A nanobody against the DUF1508 protein of Sphingobium indicum

A phenylalanine on a strand of the target was the landmark of this site, a greasy ring lying close to a helix rich in acidic side chains. The target was a DUF1508 domain-containing protein from Sphingobium indicum, possibly just one domain of it, and the binder was a nanobody. All structures and outcomes here came from a structure prediction model, and real binding may differ.

Target sequence: MSYYILAEKNERFGWTIQFGDKDKETVNAERDDYVSNGIKRKNLKVITAKSARKSDCDAAVASLNAKEA

Starting nanobody: QVQLQESGGGLVQAGGSLRLSCAASERTLSIYRIGWFRQGPGKEREFAAAIRSSSDLTYYADSVKGRFTISRDNDKNTVYLQMNSLKPDDTAVYYCAANVGRRPFNVRAPSDWDYWGQGTQVTVSS

Backbone model:
Amino acid sequence: MSYYILAEKNERFGWTIQFGDKDKETVNAERDDYVSNGIKRKNLKVITAKSARKSDCDAAVASLNAKEA
Amino acid sequence: QVQLQESGGGLVQAGGSLRLSCAASERTLSIYRIGWFRQGPGKEREFAAAIRSSSDLTYYADSVKGRFTISRDNDKNTVYLQMNSLKPDDTAVYYCAANVGRRPFNVRAPSDWDYWGQGTQVTVSS
Repeated sequence: MSYYILAEKNERFGWTIQFGDKDKETVNAERDDYVSNGIKRKNLKVITAKSARKSDCDAAVASLNAKEA
Repeated sequence: QVQLQESGGGLVQAGGSLRLSCAASERTLSIYRIGWFRQGPGKEREFAAAIRSSSDLTYYADSVKGRFTISRDNDKNTVYLQMNSLKPDDTAVYYCAANVGRRPFNVRAPSDWDYWGQGTQVTVSS
């Protein structure tokens, strides 16, 4: 039911979707791999979407961007 | 344009092993991930394993975890799927796939993969 998204913050676009999976541990591993490749942890977040549908994932990221505006 | 060529399929007894190869036509720098899907008789194509081109990050379907190992040889632009403890349920056409560039991605979804090979048959007899 739940879907997990790795979001990355950048200077131009705010938080954007980079990866998603139904298994949270898989998304955590992707985040950790990003960090090991030089992406700062403060610029990464794992968040929850209602489903894997693009609209649900976009809504989750939009909510994240709204909270940090 | 990425072209992918699978090899190493064949007939094997249950409990046996096979190693599949996927050769890519381009250097790994233009490929972000290479993976394997499989399609058994009467079934939909399903995710098996994938590997990031530039790191040791690997992904496995629950059904193959612990039995299959994905690896890469960047010098040859080739990805390997070592399949151990094979079961009749592993019988399928195995497809190599690749995605290019970093973008929204679901590793389990065939529609998220940009390029596909022609497939290689693996048959596991009981």

Residues are numbered sequentially along each chain, not by an antibody scheme. At the start, the binder's Tyr59, Phe105 and Val107 gathered around that phenylalanine, the target's Phe19. On the target's helix, Glu30 formed salt bridges with the binder's Arg33 and Arg52, and Asp33 paired with Arg52 as well. Each trial was compared with the parent sequence, meaning the best design up to that point.

Trial 1 made three changes in CDR3, the binder's third variable loop: P104H, F105Y and D112E. Pro104 had grazed the target's Ile17 and Gln18, Phe105 had rested on Phe19 with a backbone hydrogen bond to Gly20, and Asp112 had no lasting contact. Predicted binding was stronger, and all three were kept. His104 made a backbone hydrogen bond with the target's Gln18, while Tyr105 held on to Gly20, bonded through its backbone to Tyr3 and lay against Lys54. The binder's Arg103 also engaged Ile17 and Gln18, although Arg52 lost its bridge to Glu30. Proline has no backbone NH to donate, so replacing it may have helped the loop pair with the target's strand, but no change could be credited alone.

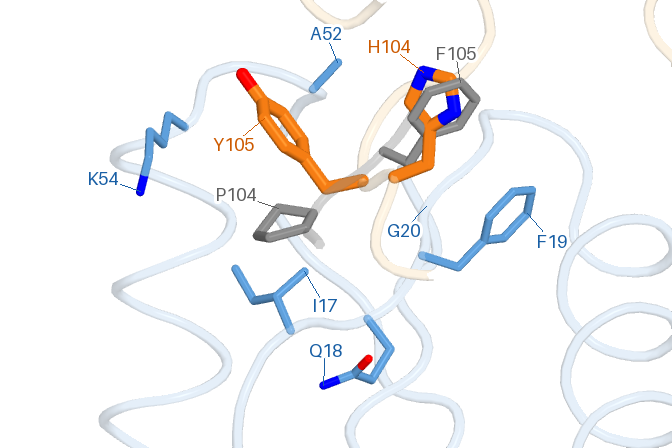
F105Y and P104H near the target's Ile17, Gln18, Phe19, Gly20 and Lys54, with old side chains gray, new ones orange and target residues blue. Here and below, any dashes link polar atoms that lie close in one sampled model; the text counts only contacts that most of the models share.

Trial 2 tried Y105F, removing the hydroxyl from the residue that touched the target's Tyr3, Gly20 and Lys54. Computed binding went down, and tyrosine stayed. Phenylalanine kept the backbone bonds and settled against Tyr3, Ile17 and Cys57 instead of Lys54. A polar tip may suit this partly charged spot, though the hydroxyl had shown no hydrogen bond of its own.

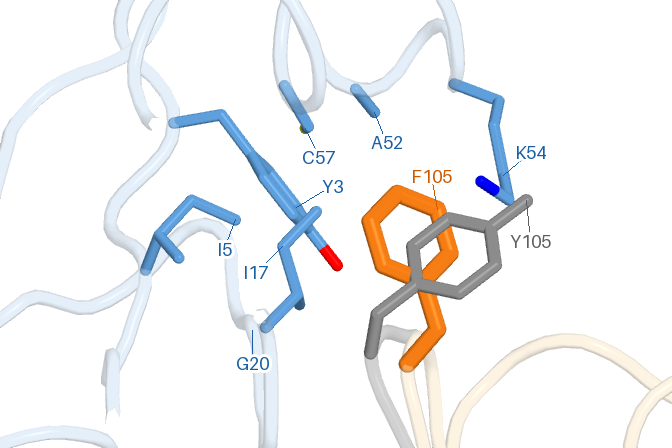
Y105F among the target's Tyr3, Ile17, Gly20, Lys54 and Cys57.

Trial 3 paired Y32R in CDR1 with R108H in CDR3. Tyr32 had only brushed the target's Glu30, Asp33 and Tyr34, whereas Arg108 formed a salt bridge with Asp21 and leaned on the like-charged Lys22. The variant was much less likely to bind, by the model, and was dropped. No reliable arrangement of the complex emerged. Histidine is shorter than arginine and mostly uncharged, so it probably could not sustain the bridge, but Y32R may also have contributed.

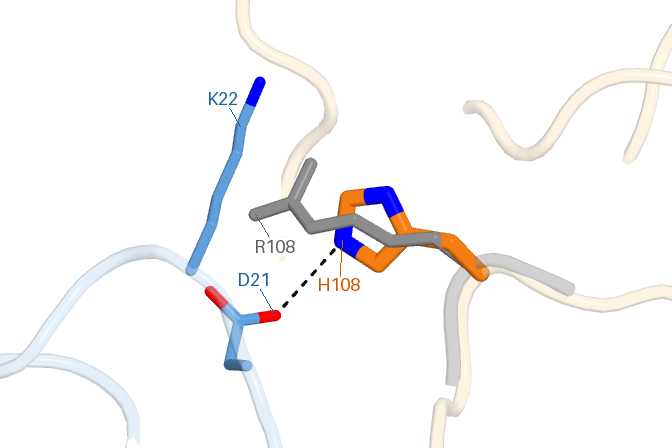
R108H beside the target's Asp21 and Lys22.

Trial 4 made the single change Y32P, at the same tyrosine that skimmed the target's helix. It was predicted to destabilize the complex severely and was discarded. The model could not place the binder with confidence. Such light contacts hardly explained the loss; the tyrosine may instead have supported the binder's own loops, or proline may have bent the backbone next to Arg33.

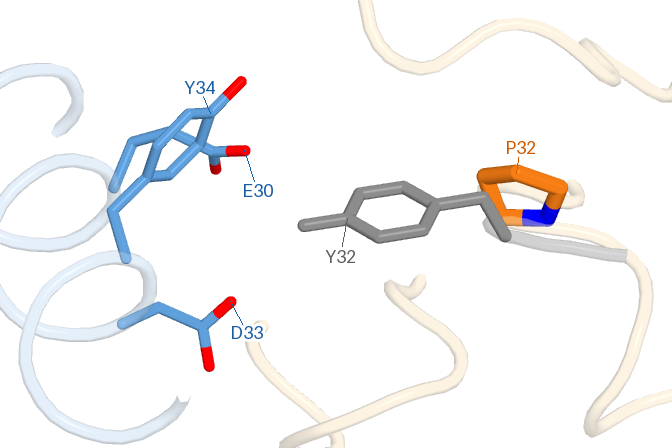
Y32P near the target's Glu30, Asp33 and Tyr34.

Trial 5 combined L29S in CDR1 with V107I in CDR3. Leu29 had no persistent partner on the target, and Val107 sat against Phe19. Computed binding went up, and both changes joined the parent sequence. Ser29 remained out of contact, and Ile107 still lay on Phe19. Isoleucine's extra carbon may have covered the ring more fully, although an indirect effect of Ser29 was also possible.

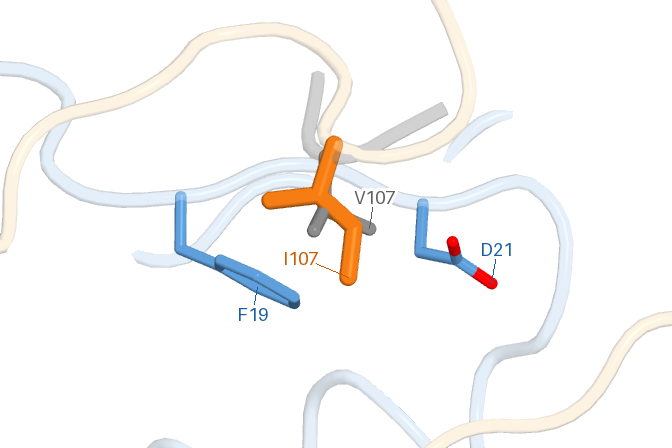
V107I next to the target's Phe19 and Asp21.

Trial 6 introduced D114N at a CDR3 position with no stable hold on the target. The design was more likely to bind, by the model, so the change was carried forward. Asn114 made no lasting contact either, and the binder's Arg103 stopped packing against the target's Ile17. The contacts did not explain the gain, though shedding a negative charge might help near an acidic surface.

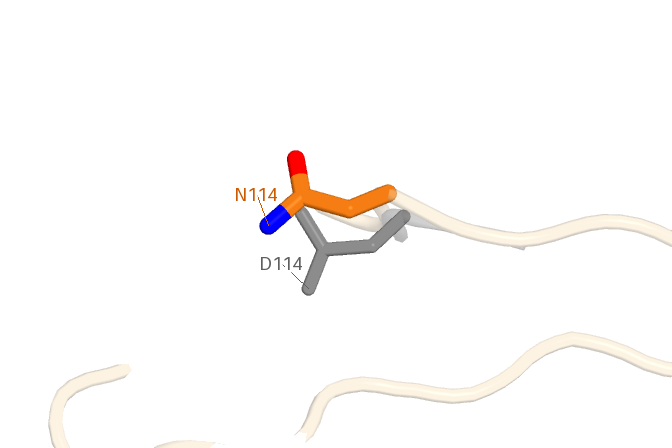
D114N, with no target residue close enough to be drawn.

Trial 7 brought together R52V, R102L and H104T. Arg52, in CDR2, had bridged to the target's Asp33; Arg102 had bridged to Glu8 and rested on Tyr34; and His104 had bonded to the Gln18 backbone. Predicted binding was far weaker, and the parent sequence stood. The model found no convincing pose. Replacing arginines with hydrophobic residues would leave the target's acids without partners, a plausible cause that could not be separated from H104T.

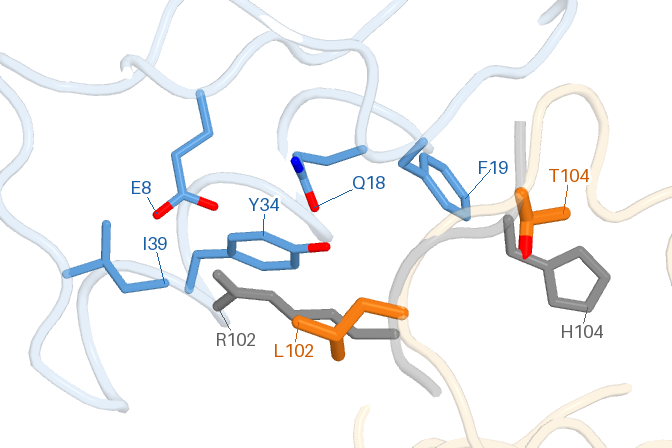
R102L and H104T near the target's Glu8, Gln18, Phe19 and Tyr34.

Trial 8 tested N106V, where the asparagine made only glancing contact with the target's Tyr3, Gly20 and Ala52. The change was predicted to destabilize the complex and was not kept. Valine still grazed Tyr3 and Gly20, so the contacts said little. Asparagine tolerates backbone angles that beta-branched residues resist, and the loop may have needed that freedom.

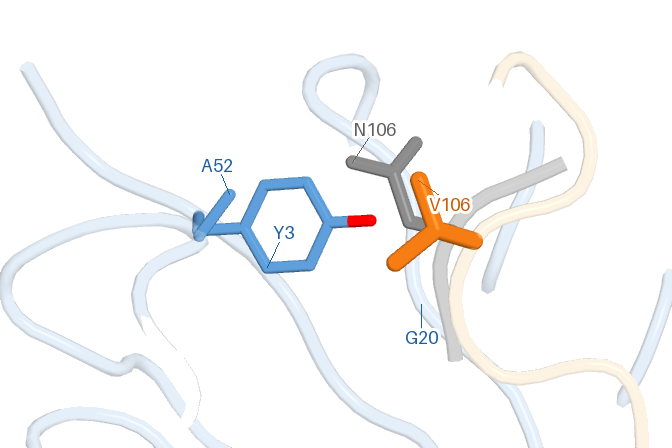
N106V beside the target's Tyr3, Gly20 and Ala52.

Trial 9 made R102S and Y105R. Arg102 had engaged the target's Glu8 and Tyr34, while Tyr105 bonded to Tyr3 and Gly20 and now lay against both Lys54 and Cys57. Computed binding fell sharply, and neither change was retained. Ser102 only skimmed Gln18 and Tyr34, with no bridge to Glu8. Arg105 touched Ile17, Lys54 and Cys57 and bonded to the Ala52 backbone, but the Gly20 bond shifted to the binder's His104. Arg108 also lost a salt bridge it had by then formed with the target's Asp23. Losing the Glu8 pairing and placing a positive charge beside Lys54 could both have been costly.

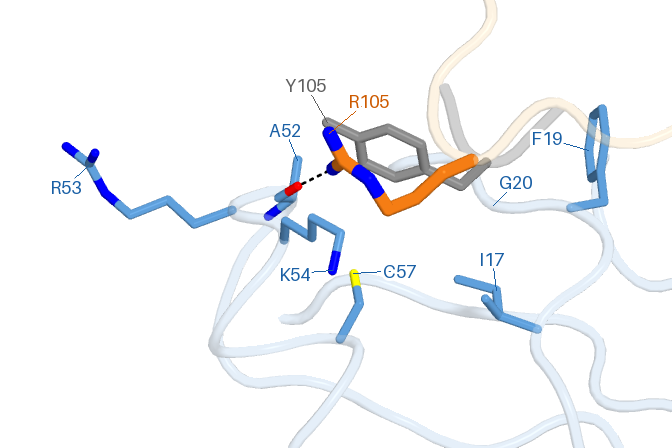
Y105R among the target's Ile17, Gly20, Ala52, Lys54 and Cys57.

Trial 10 altered CDR2 with S55R and Y59K. Ser55 had hydrogen-bonded to the target's Asp33, and Tyr59 had covered Phe19 and Thr26 while bonding to Glu30. This pair was far less likely to bind, by the model, and was set aside. Arg55 found no regular partner, and Lys59 touched and bonded to Thr26 only. The binder's Tyr32 and Arg52 picked up Glu30, while its framework residue Asp62 lost a bridge to Lys22. Extra positive charge apparently could not replace a well-placed hydroxyl and an aromatic ring, even facing an acidic helix.

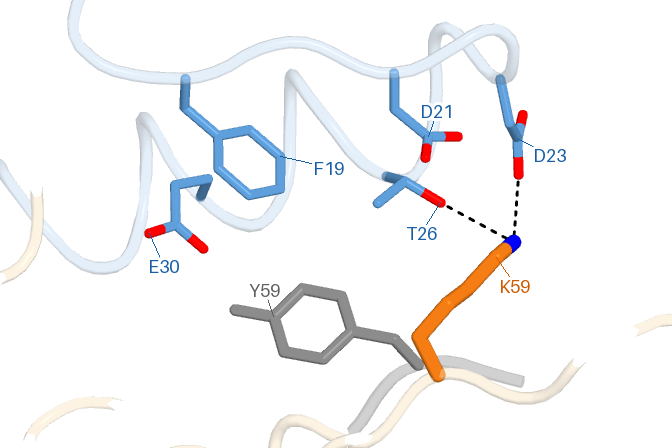
Y59K near the target's Phe19, Thr26 and Glu30.

Trial 11 combined L57N, Y105Q and R108Y. Leu57 had lain along the target's helix at Ala29, Glu30 and Asp33, Tyr105 had contacted Tyr3, Gly20, Lys54 and Cys57, and Arg108 had bridged to Asp21 and Asp23. Predicted binding was much weaker, and all three were rejected. There was no trustworthy pose to inspect. Giving up a leucine, an aromatic ring and a charge together probably removed too much, with the share of each unknown.

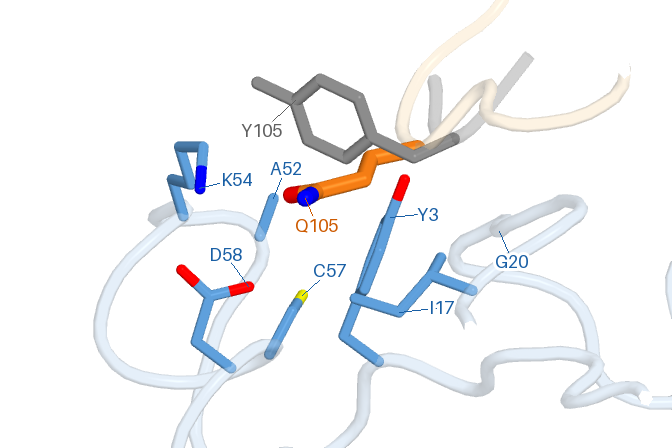
Y105Q near the target's Tyr3, Gly20, Lys54 and Cys57.

Trial 12 replaced two CDR3 arginines through R103N and R108L. Arg103 had bonded to the target's Ile17 backbone and lain on Gln18, and Arg108 had spanned the loop from Asp21 to Asp23. The pair was predicted to destabilize the complex greatly and was left behind. The binder's position again became uncertain. Leucine cannot pair with aspartates, and asparagine may have been too short to reach the strand.

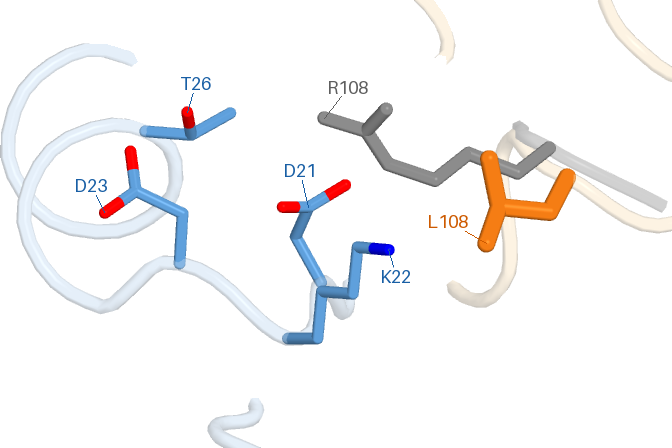
R108L beside the target's Asp21, Lys22, Asp23 and Thr26.

Trial 13 joined N106T to R108Y, changing the asparagine that brushed the target's Tyr3, Gly20 and Ala52 and the arginine that held its acidic loop. Computed binding dropped steeply, so the parent sequence was unchanged. Thr106 grazed Tyr3 and Gly20, and Tyr108 touched and hydrogen-bonded to Asp21, but the salt bridges were gone. New bonds elsewhere, including one from the binder's Tyr105 to the target's Asp58, did not compensate. A neutral ring was probably a poor substitute for arginine, and threonine is beta-branched like the earlier valine.

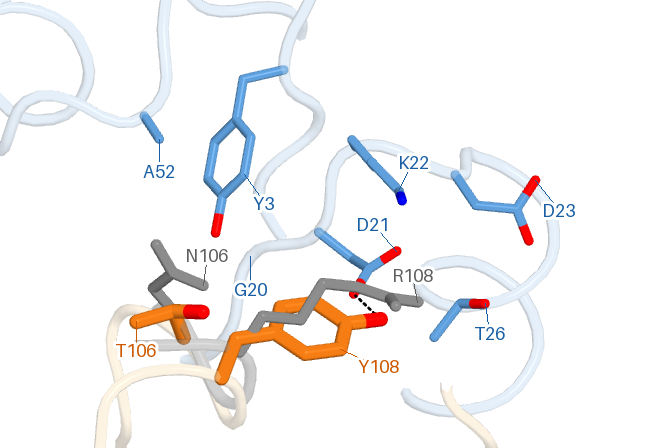
R108Y and N106T near the target's Tyr3, Gly20, Asp21, Lys22 and Asp23.

Trial 14 made N99Q and A109D, at CDR3 positions that had no consistent contact with the target. They were predicted to stabilize the complex, and both were adopted. Neither new side chain took hold of the target. However, the binder's Arg52 regained its bridge to Glu30, and Tyr105 exchanged its backbone bond with Gly20 for packing and a hydrogen bond with Asp58. The benefit was presumably indirect, perhaps through the shape of the loop.

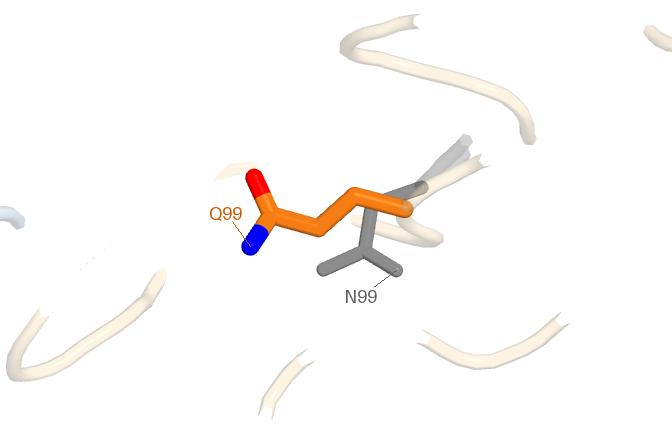
N99Q, with no target residue near enough to be shown.

Trial 15 tested R108K alone, keeping the positive charge on the residue that bridged to the target's Asp21 and Asp23 and leaned on Lys22. Predicted binding was weaker, and arginine remained. Lysine retained Asp21 but lost Asp23 and Lys22, and the binder's Tyr59 came off Thr26, despite added strand contacts from Arg103 and His104. Charge alone seemed insufficient: arginine's broad guanidinium group can reach neighboring carboxylates more readily than lysine's compact amine.

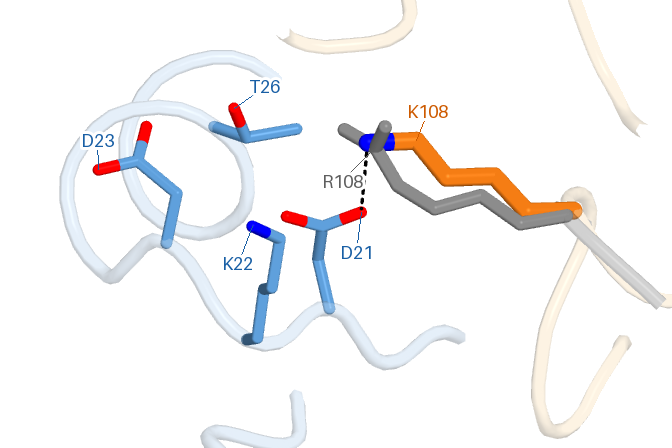
R108K beside the target's Asp21, Lys22, Asp23 and Thr26.

Trial 16 paired S54N with H104A. Ser54 had no enduring target contact, and His104 bonded through its backbone to the target's Gln18. The variant was less likely to bind, by the model, and was not taken forward. Asn54 stayed out of contact, while Ala104 kept the Gln18 bond and added another to Gly20. These contacts did not account for the decline, which could have come from either change.

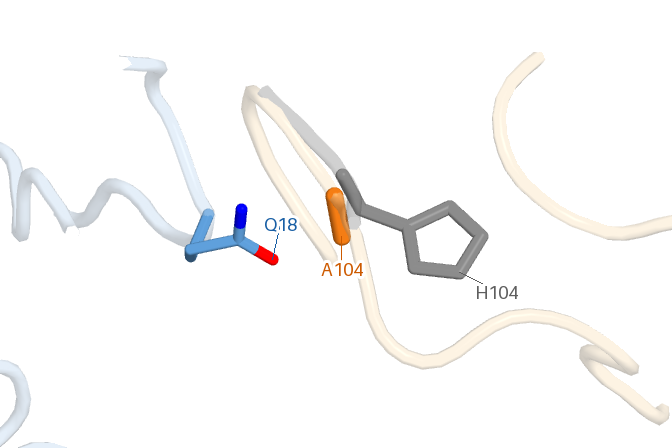
H104A next to the target's Gln18.

The best design overall was the one from trial 14, carrying L29S, N99Q, P104H, F105Y, V107I, A109D, D112E and D114N. Its predicted binding was far stronger than that of the starting nanobody, and the model was confident in its interface.

Final nanobody: QVQLQESGGGLVQAGGSLRLSCAASERTSSIYRIGWFRQGPGKEREFAAAIRSSSDLTYYADSVKGRFTISRDNDKNTVYLQMNSLKPDDTAVYYCAAQVGRRHYNIRDPSEWNYWGQGTQVTVSS

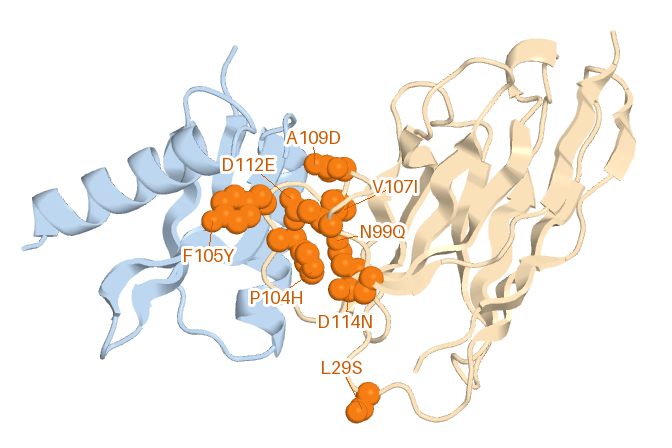
The whole final complex, with the target pale blue, the binder pale orange and side chains that differ from the start shown as orange spheres.

The predictions favored a binder that covered the target's Phe19 with hydrophobic groups and met the surrounding acids with well-placed arginines. Ile107 and Tyr59 supplied that cover, helped by Arg33. Arginine at binder position 108 served the target's Asp21 and Asp23, and even lysine fell short there. Arg102 met Glu8, while Arg33 and Arg52 met the helix at Glu30 and Asp33, alongside a small hydrogen-bonding Ser55 and a nonpolar Leu57, although none of these was tested alone. Along the target's Ile17 and Gln18, the model favored Arg103 and a residue at 104 capable of backbone pairing, followed by tyrosine at 105 reaching toward Lys54, Cys57 and Asp58.

The predictions argued against proline at binder position 32, beta-branched residues at 106, stripping away the interface arginines, and swapping the fitted CDR2 side chains for extra positive charge. They also suggested that positions outside the contact surface deserve attention, since changes there were enough to raise computed binding.